Designing a nanobody against a Marinobacter mobilis DUF4864 protein

The target was a DUF4864 domain-containing protein from Marinobacter mobilis, possibly a single domain of it. The site lay mostly on a helical surface, with a nearby strand and loop. Every structure and binding outcome here was computed by a model, and none was measured.

Target sequence: MPLARTLIPLLLVTTLLMPAGSRAEPSVGLVLPDRQAVHTQTSDFMARVASNQVEAAYQQLRPFLGVASEPFDQSAREADAYFQMVTGQVGQPLASVHLHSDGIGEHFYRETWLQKFNTAAIAWTLTFYRPHDDWKLVGVSYSTDLDALYQPQ

Starting nanobody: QVQLQESGGGLVQAGGSLRLSCAAAGRTSGIFFVGWFRQAPGKEREFVGTMDMKDGSTYYADSVKGRFIISRDNAKNTVYLQMNSLKPEDTAVYYCAAAVEGSGGESPRIYWGQGTQVTVSS

Numbering is sequential along each chain, with no antibody scheme applied. The site comprised target R77, E78, A81, Y82, Q84, M85, V86, G88 and Q89 on the helical surface, V140 to Y142 in the strand and T144 in the loop. All substitutions were in the binder, each variant being built on and compared with the best design so far.

The first variant was S57->R + Y59->V in CDR2, where S57 hydrogen bonded to target Q89 and Y59 lay against target G88. Predicted affinity was essentially unchanged, and the starting design stayed. R57 bonded to both backbone and side chain of Q89, and V59 touched G88 and Q89, but the added contacts brought no clear benefit.

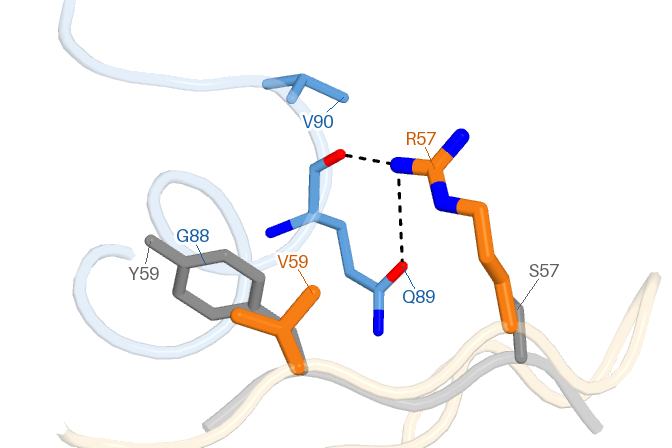
S57->R + Y59->V near target G88, Q89 and V90, with old side chains gray, new ones orange and target residues blue. Here and below, any dashes link polar atoms that lie close in one sampled model; the discussion ignores those that don't recur across predictions.

D52->Q + I110->R replaced a CDR2 aspartate resting on target Q89 and a CDR3 isoleucine against target Y82. Predicted binding was far weaker, and the model could not place the binder reliably. A charge may have been unwelcome in the nonpolar contact at 110, though D52->Q could also have contributed.

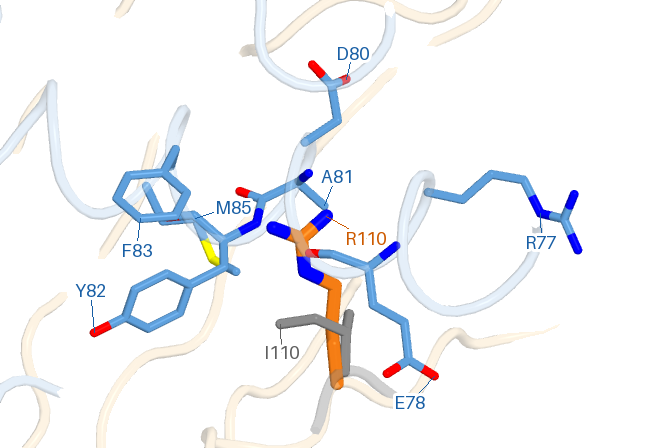
I110->R near target E78, Y82 and M85, with the variant laid onto the earlier pose.

I110->V, made alone, shortened that same side chain against target Y82. Predicted affinity increased, and this became the best design so far. V110 contacted target E78, Y82 and M85, so the smaller hydrophobic group probably let the loop settle against more of the helix.

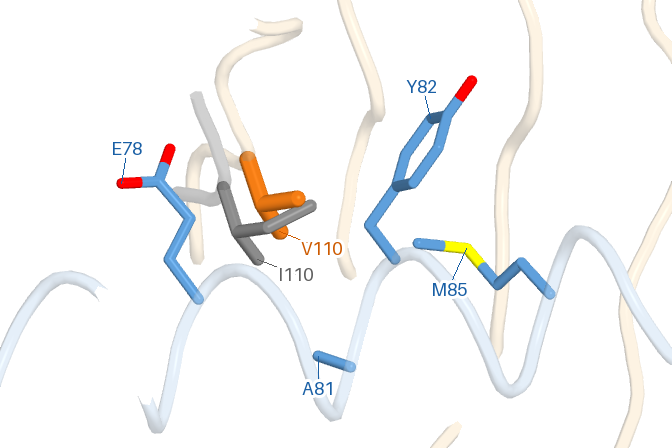
I110->V beside target E78, A81, Y82 and M85.

F33->L + R109->W changed a CDR1 ring covering target M85, V86 and Q89, and a CDR3 arginine salt-bridged to target E78. The calculation strongly disfavored the pair and gave no dependable pose. Losing the salt bridge was a plausible cause, but the pair alone could not establish it.

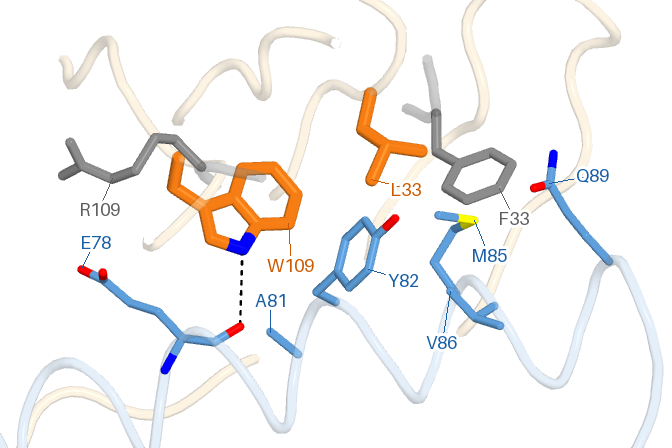
F33->L + R109->W with target E78, M85, V86 and Q89.

In A99->V + R109->E, both in CDR3, the alanine had touched target Y82 and the arginine had paired with target E78. The predicted effect was strongly negative. E109 made no lasting contact, as might be expected of an acid near another acid. V99 reached Y82 and M85 while binder V110 lost both, suggesting crowding as well.

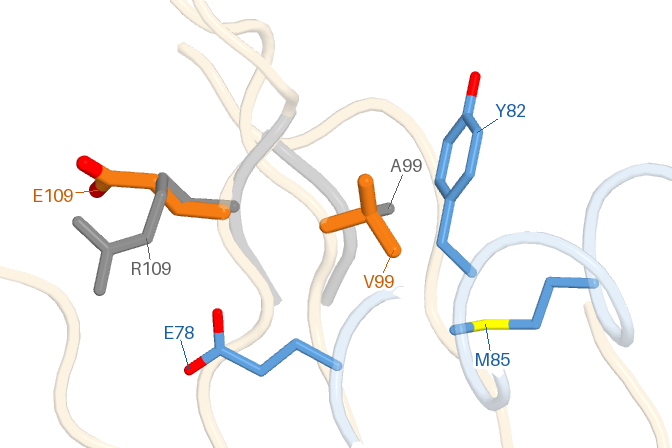
A99->V + R109->E near target E78, Y82 and M85.

F32->Y + F33->L altered adjacent CDR1 rings. F32 by now had no steady contact, while F33 covered target M85, V86 and Q89. Predicted affinity was higher, and both substitutions were carried forward. Y32 lay against target Y82 and hydrogen bonded to it, a likely source of the gain. L33 kept the phenylalanine's contacts, which pointed to R109->W as the trouble in their earlier pairing.

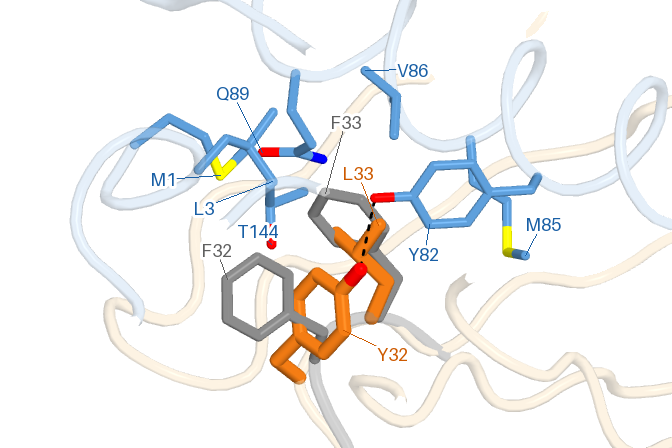
F32->Y + F33->L near target Y82, M85, V86 and Q89, with the old binder laid onto the new pose.

Next came G104->P + R109->F in CDR3, where the glycine had no stable contact and the arginine now only grazed target E78. Predicted affinity decreased sharply, and no convincing complex emerged. Such faint contacts explained little, although proline may have forbidden a backbone shape the loop needed.

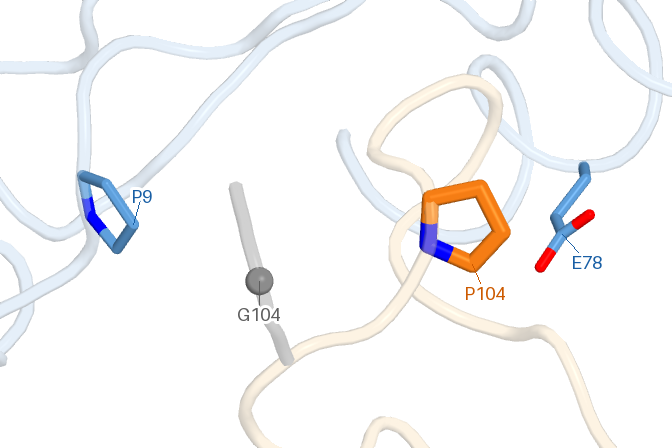
G104->P near target P9 and E78, with the variant laid onto the earlier pose.

S107->R + R109->G removed a serine that lay against target Y142 and bonded to its backbone, along with the arginine near target E78. Predicted binding was weaker. The binder shifted, R107 found no steady partner, and binder P108 left target Y82 and Y142 for L12. The small serine had probably helped secure CDR3 to the strand, though the glycine may also have loosened the loop.

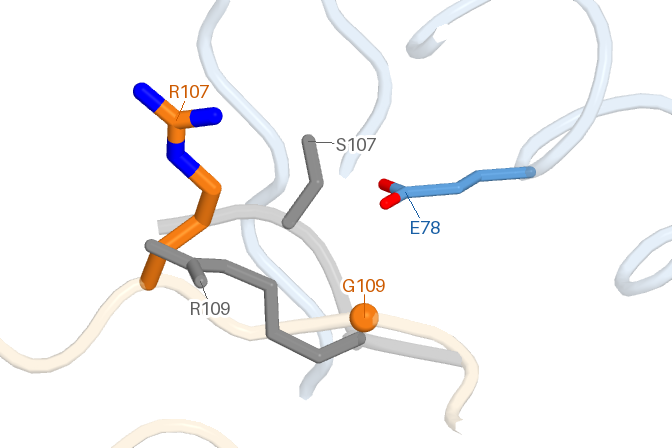
S107->R + R109->G near target E78, with the old binder laid onto the new pose.

L33->T put a small polar residue where leucine touched target M85, V86 and Q89. The predicted effect was neutral, so leucine stayed. T33 kept M85, lost V86 and hydrogen bonded to Q89, apparently trading packing for a polar contact of similar worth.

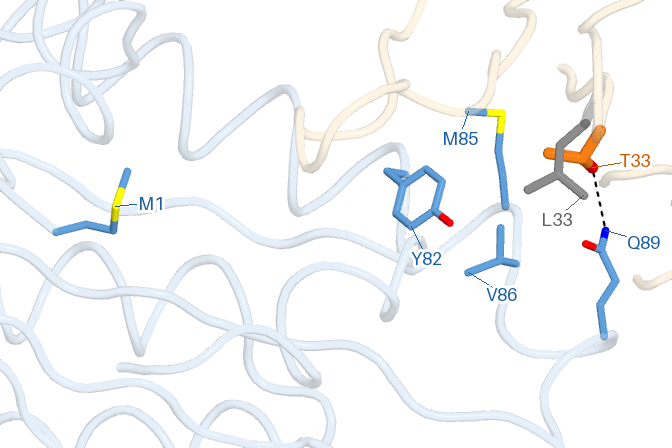
L33->T beside target M85, V86 and Q89.

G35->N + A99->G changed a CDR1 glycine just brushing target M85 and the alanine against target Y82. Predicted affinity was much lower, with no reliable placement. Asparagine may have lacked room near M85, or losing the methyl group at 99 may have slackened CDR3.

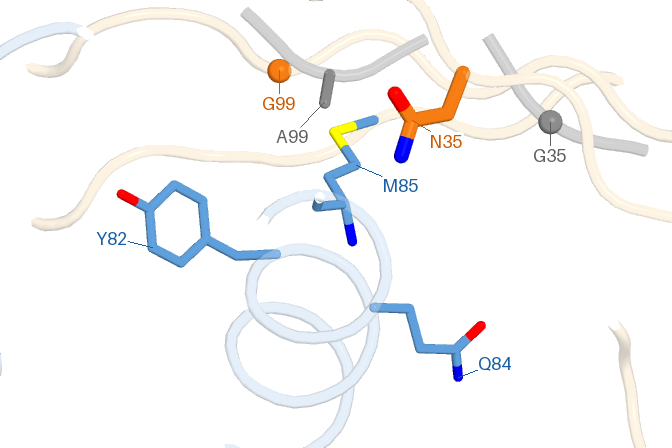
G35->N + A99->G near target Y82, Q84 and M85.

G30->S + D55->S involved CDR1 and CDR2 residues with no steady target contact. The calculation favored this variant, and it became the best design so far. Neither serine engaged the target, but binder T50 gained contact with target G88, and binder S57 added a backbone hydrogen bond to target Q89. The benefit was presumably indirect and could not be assigned to either substitution.

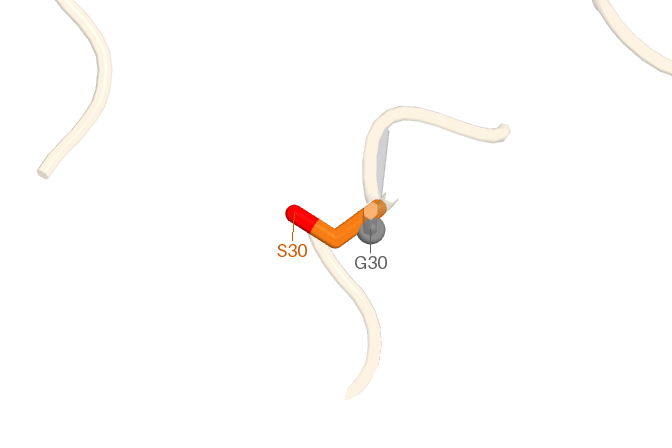
G30->S, with no target residue close enough to be drawn.

E106->G stripped a CDR3 side chain that skimmed target Y142 and S143. Predicted affinity hardly moved, and the substitution was not kept. G106 still brushed S143, and the glutamate seemed to have contributed little.

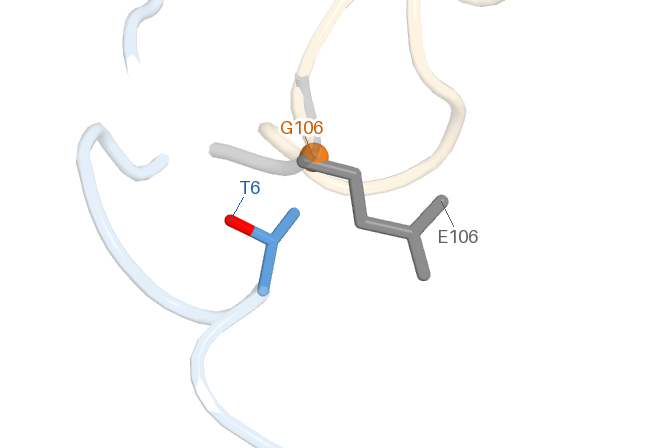
E106->G near target T6, with the old binder laid onto the new pose.

G35->N + T50->A combined the glycine beside target M85 with a CDR2 threonine that contacted target M85, G88 and Q89. The predicted effect was severely negative, leaving the pose undefined. Both variants containing N35 had now behaved this way, suggesting little room there, although alanine would also have offered less packing at 50.

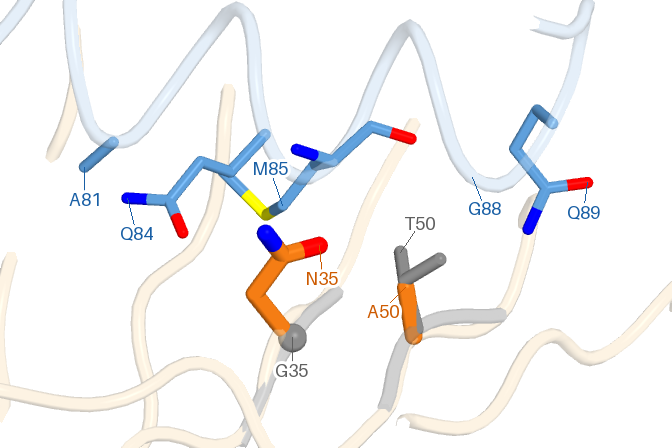
G35->N + T50->A near target M85, G88 and Q89, with the variant laid onto the earlier pose.

A97->P + G105->D changed CDR3 residues in marginal contact, A97 with target M85 and G105 with target S143 and D145. Predicted binding stayed about level, and neither was retained. P97 still grazed M85 and D105 grazed S141, consistent with both being peripheral.

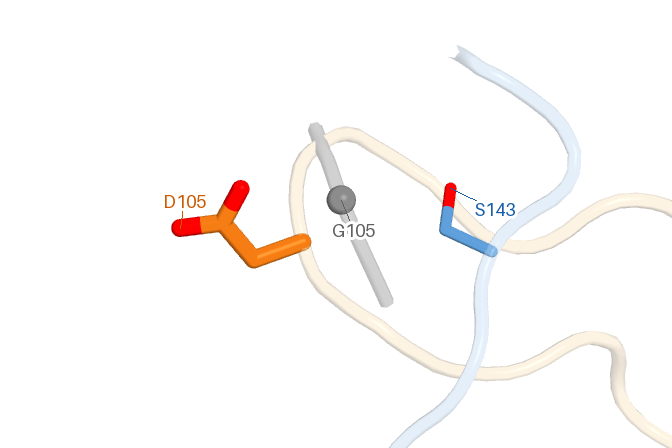
G105->D beside target S143.

E101->P + V110->L replaced a CDR3 glutamate with no steady contact and the valine against target E78, Y82 and M85, whose backbone also bonded to E78. Predicted binding was stronger, and both were adopted. L110 lost that bond but added target A81, while framework W112 gained a hydrogen bond to E78. Leucine's shape probably fitted the helix well, though P101, still without a steady contact, may have helped by stiffening the loop.

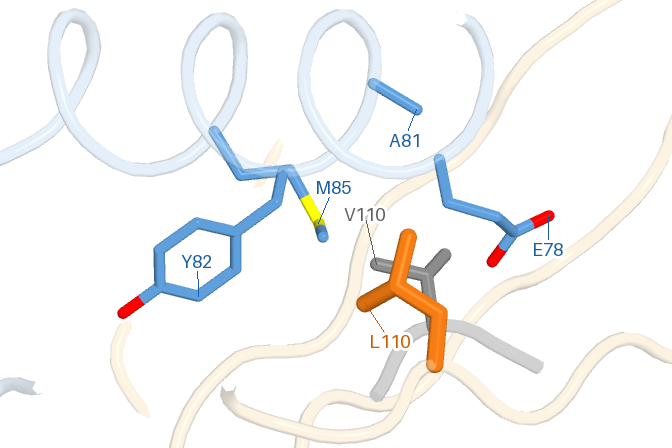
V110->L against target E78, A81, Y82 and M85.

Y32->E + T50->F exchanged the tyrosine bonded to and resting on target Y82, and the threonine against target M85 and Q89. Predicted affinity fell steeply. E32 scarcely reached Y82, and although F50 added target G88, binder S57 lost its hydrogen bonds to Q89. Losing one ring and wedging in another could each have done harm.

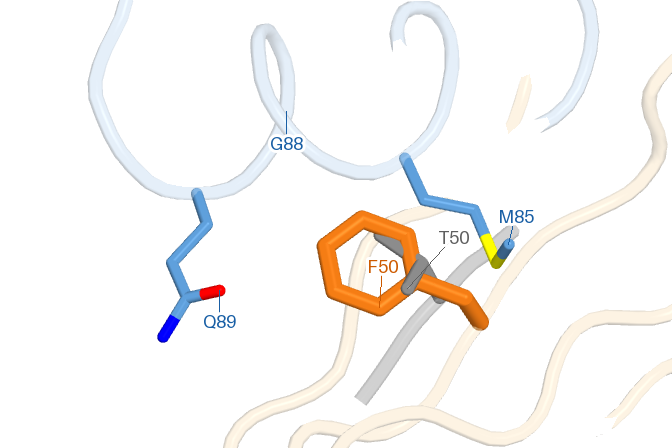
T50->F beside target M85, G88 and Q89.

T58->R + P108->R changed a CDR2 threonine at the fringe of target Q89 and the CDR3 proline against target Y82 and Y142. The variant was disfavored by the calculation. R58 remained marginal, R108 held no contact, and binder Y32 no longer packed against Y82. The compact proline probably suited the two aromatic rings better than a long, charged chain.

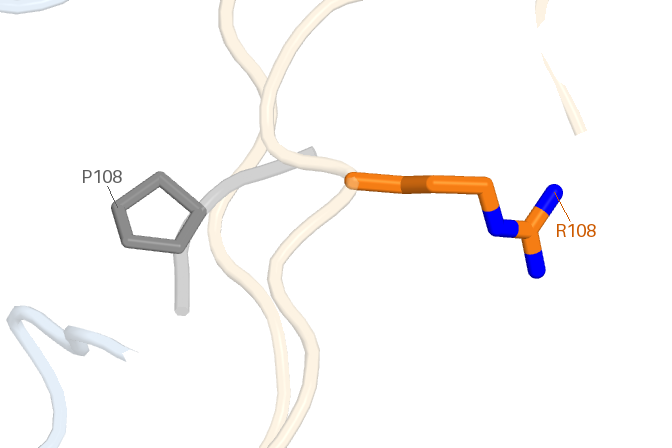
P108->R, with the old binder laid onto the new pose and no target residue close enough to be drawn.

Y32->F + L110->F removed the hydroxyl from the tyrosine bonded to target Y82 and enlarged the leucine against target E78, A81, Y82 and M85. Predicted affinity was lower. Both rings kept their packing partners, but the pose shifted, and the hydrogen bonds from position 32 to Y82 and binder W112 to E78 disappeared. The missing hydroxyl and the added bulk were both plausible causes.

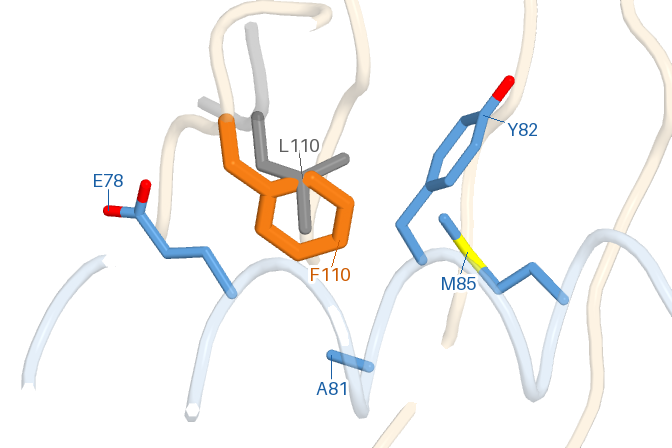
L110->F against target E78, A81, Y82 and M85.

The best design overall came from the E101->P + V110->L variant. Relative to the start it carried G30->S + F32->Y + F33->L + D55->S + E101->P + I110->L, with much higher predicted affinity and a confidently modelled interface.

Final sequence: QVQLQESGGGLVQAGGSLRLSCAAAGRTSSIYLVGWFRQAPGKEREFVGTMDMKSGSTYYADSVKGRFIISRDNAKNTVYLQMNSLKPEDTAVYYCAAAVPGSGGESPRLYWGQGTQVTVSS

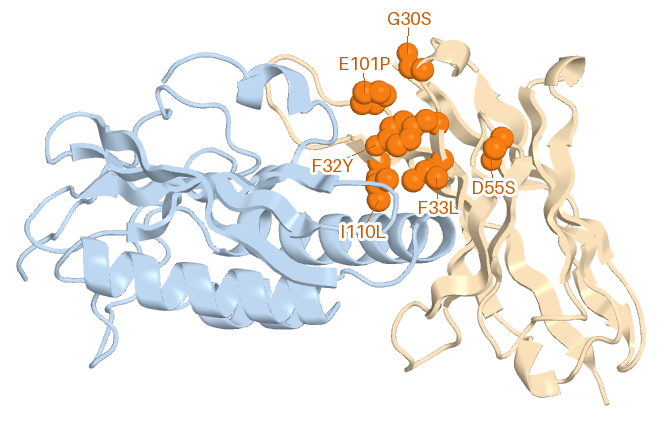
The final complex, with the target pale blue, the binder pale orange and side chains that differ from the start as orange spheres.

The predictions favored nonpolar cover over target A81, Y82 and M85, edged with hydrogen bonds. Around Y82 that meant a binder tyrosine at 32 for both packing and bonding, alanine at 99, proline at 108 and a medium aliphatic residue, valine or leucine, at 110. Framework F37 and F47 covered M85, while W112 and R45 bonded to target E78 and the R77 backbone. At target Q89, binder T50, D52 and S57 supplied small polar groups, and position 33 accepted leucine or threonine. Binder S107 held the backbone of target Y142.

The calculation disfavored variants with arginine at 107, 108 or 110, phenylalanine at 50 or 110, asparagine at 35, or any tested replacement of Y32, A99 or R109. Each of those came paired with another substitution, so they were cautions about likely causes and did not convict any single residue.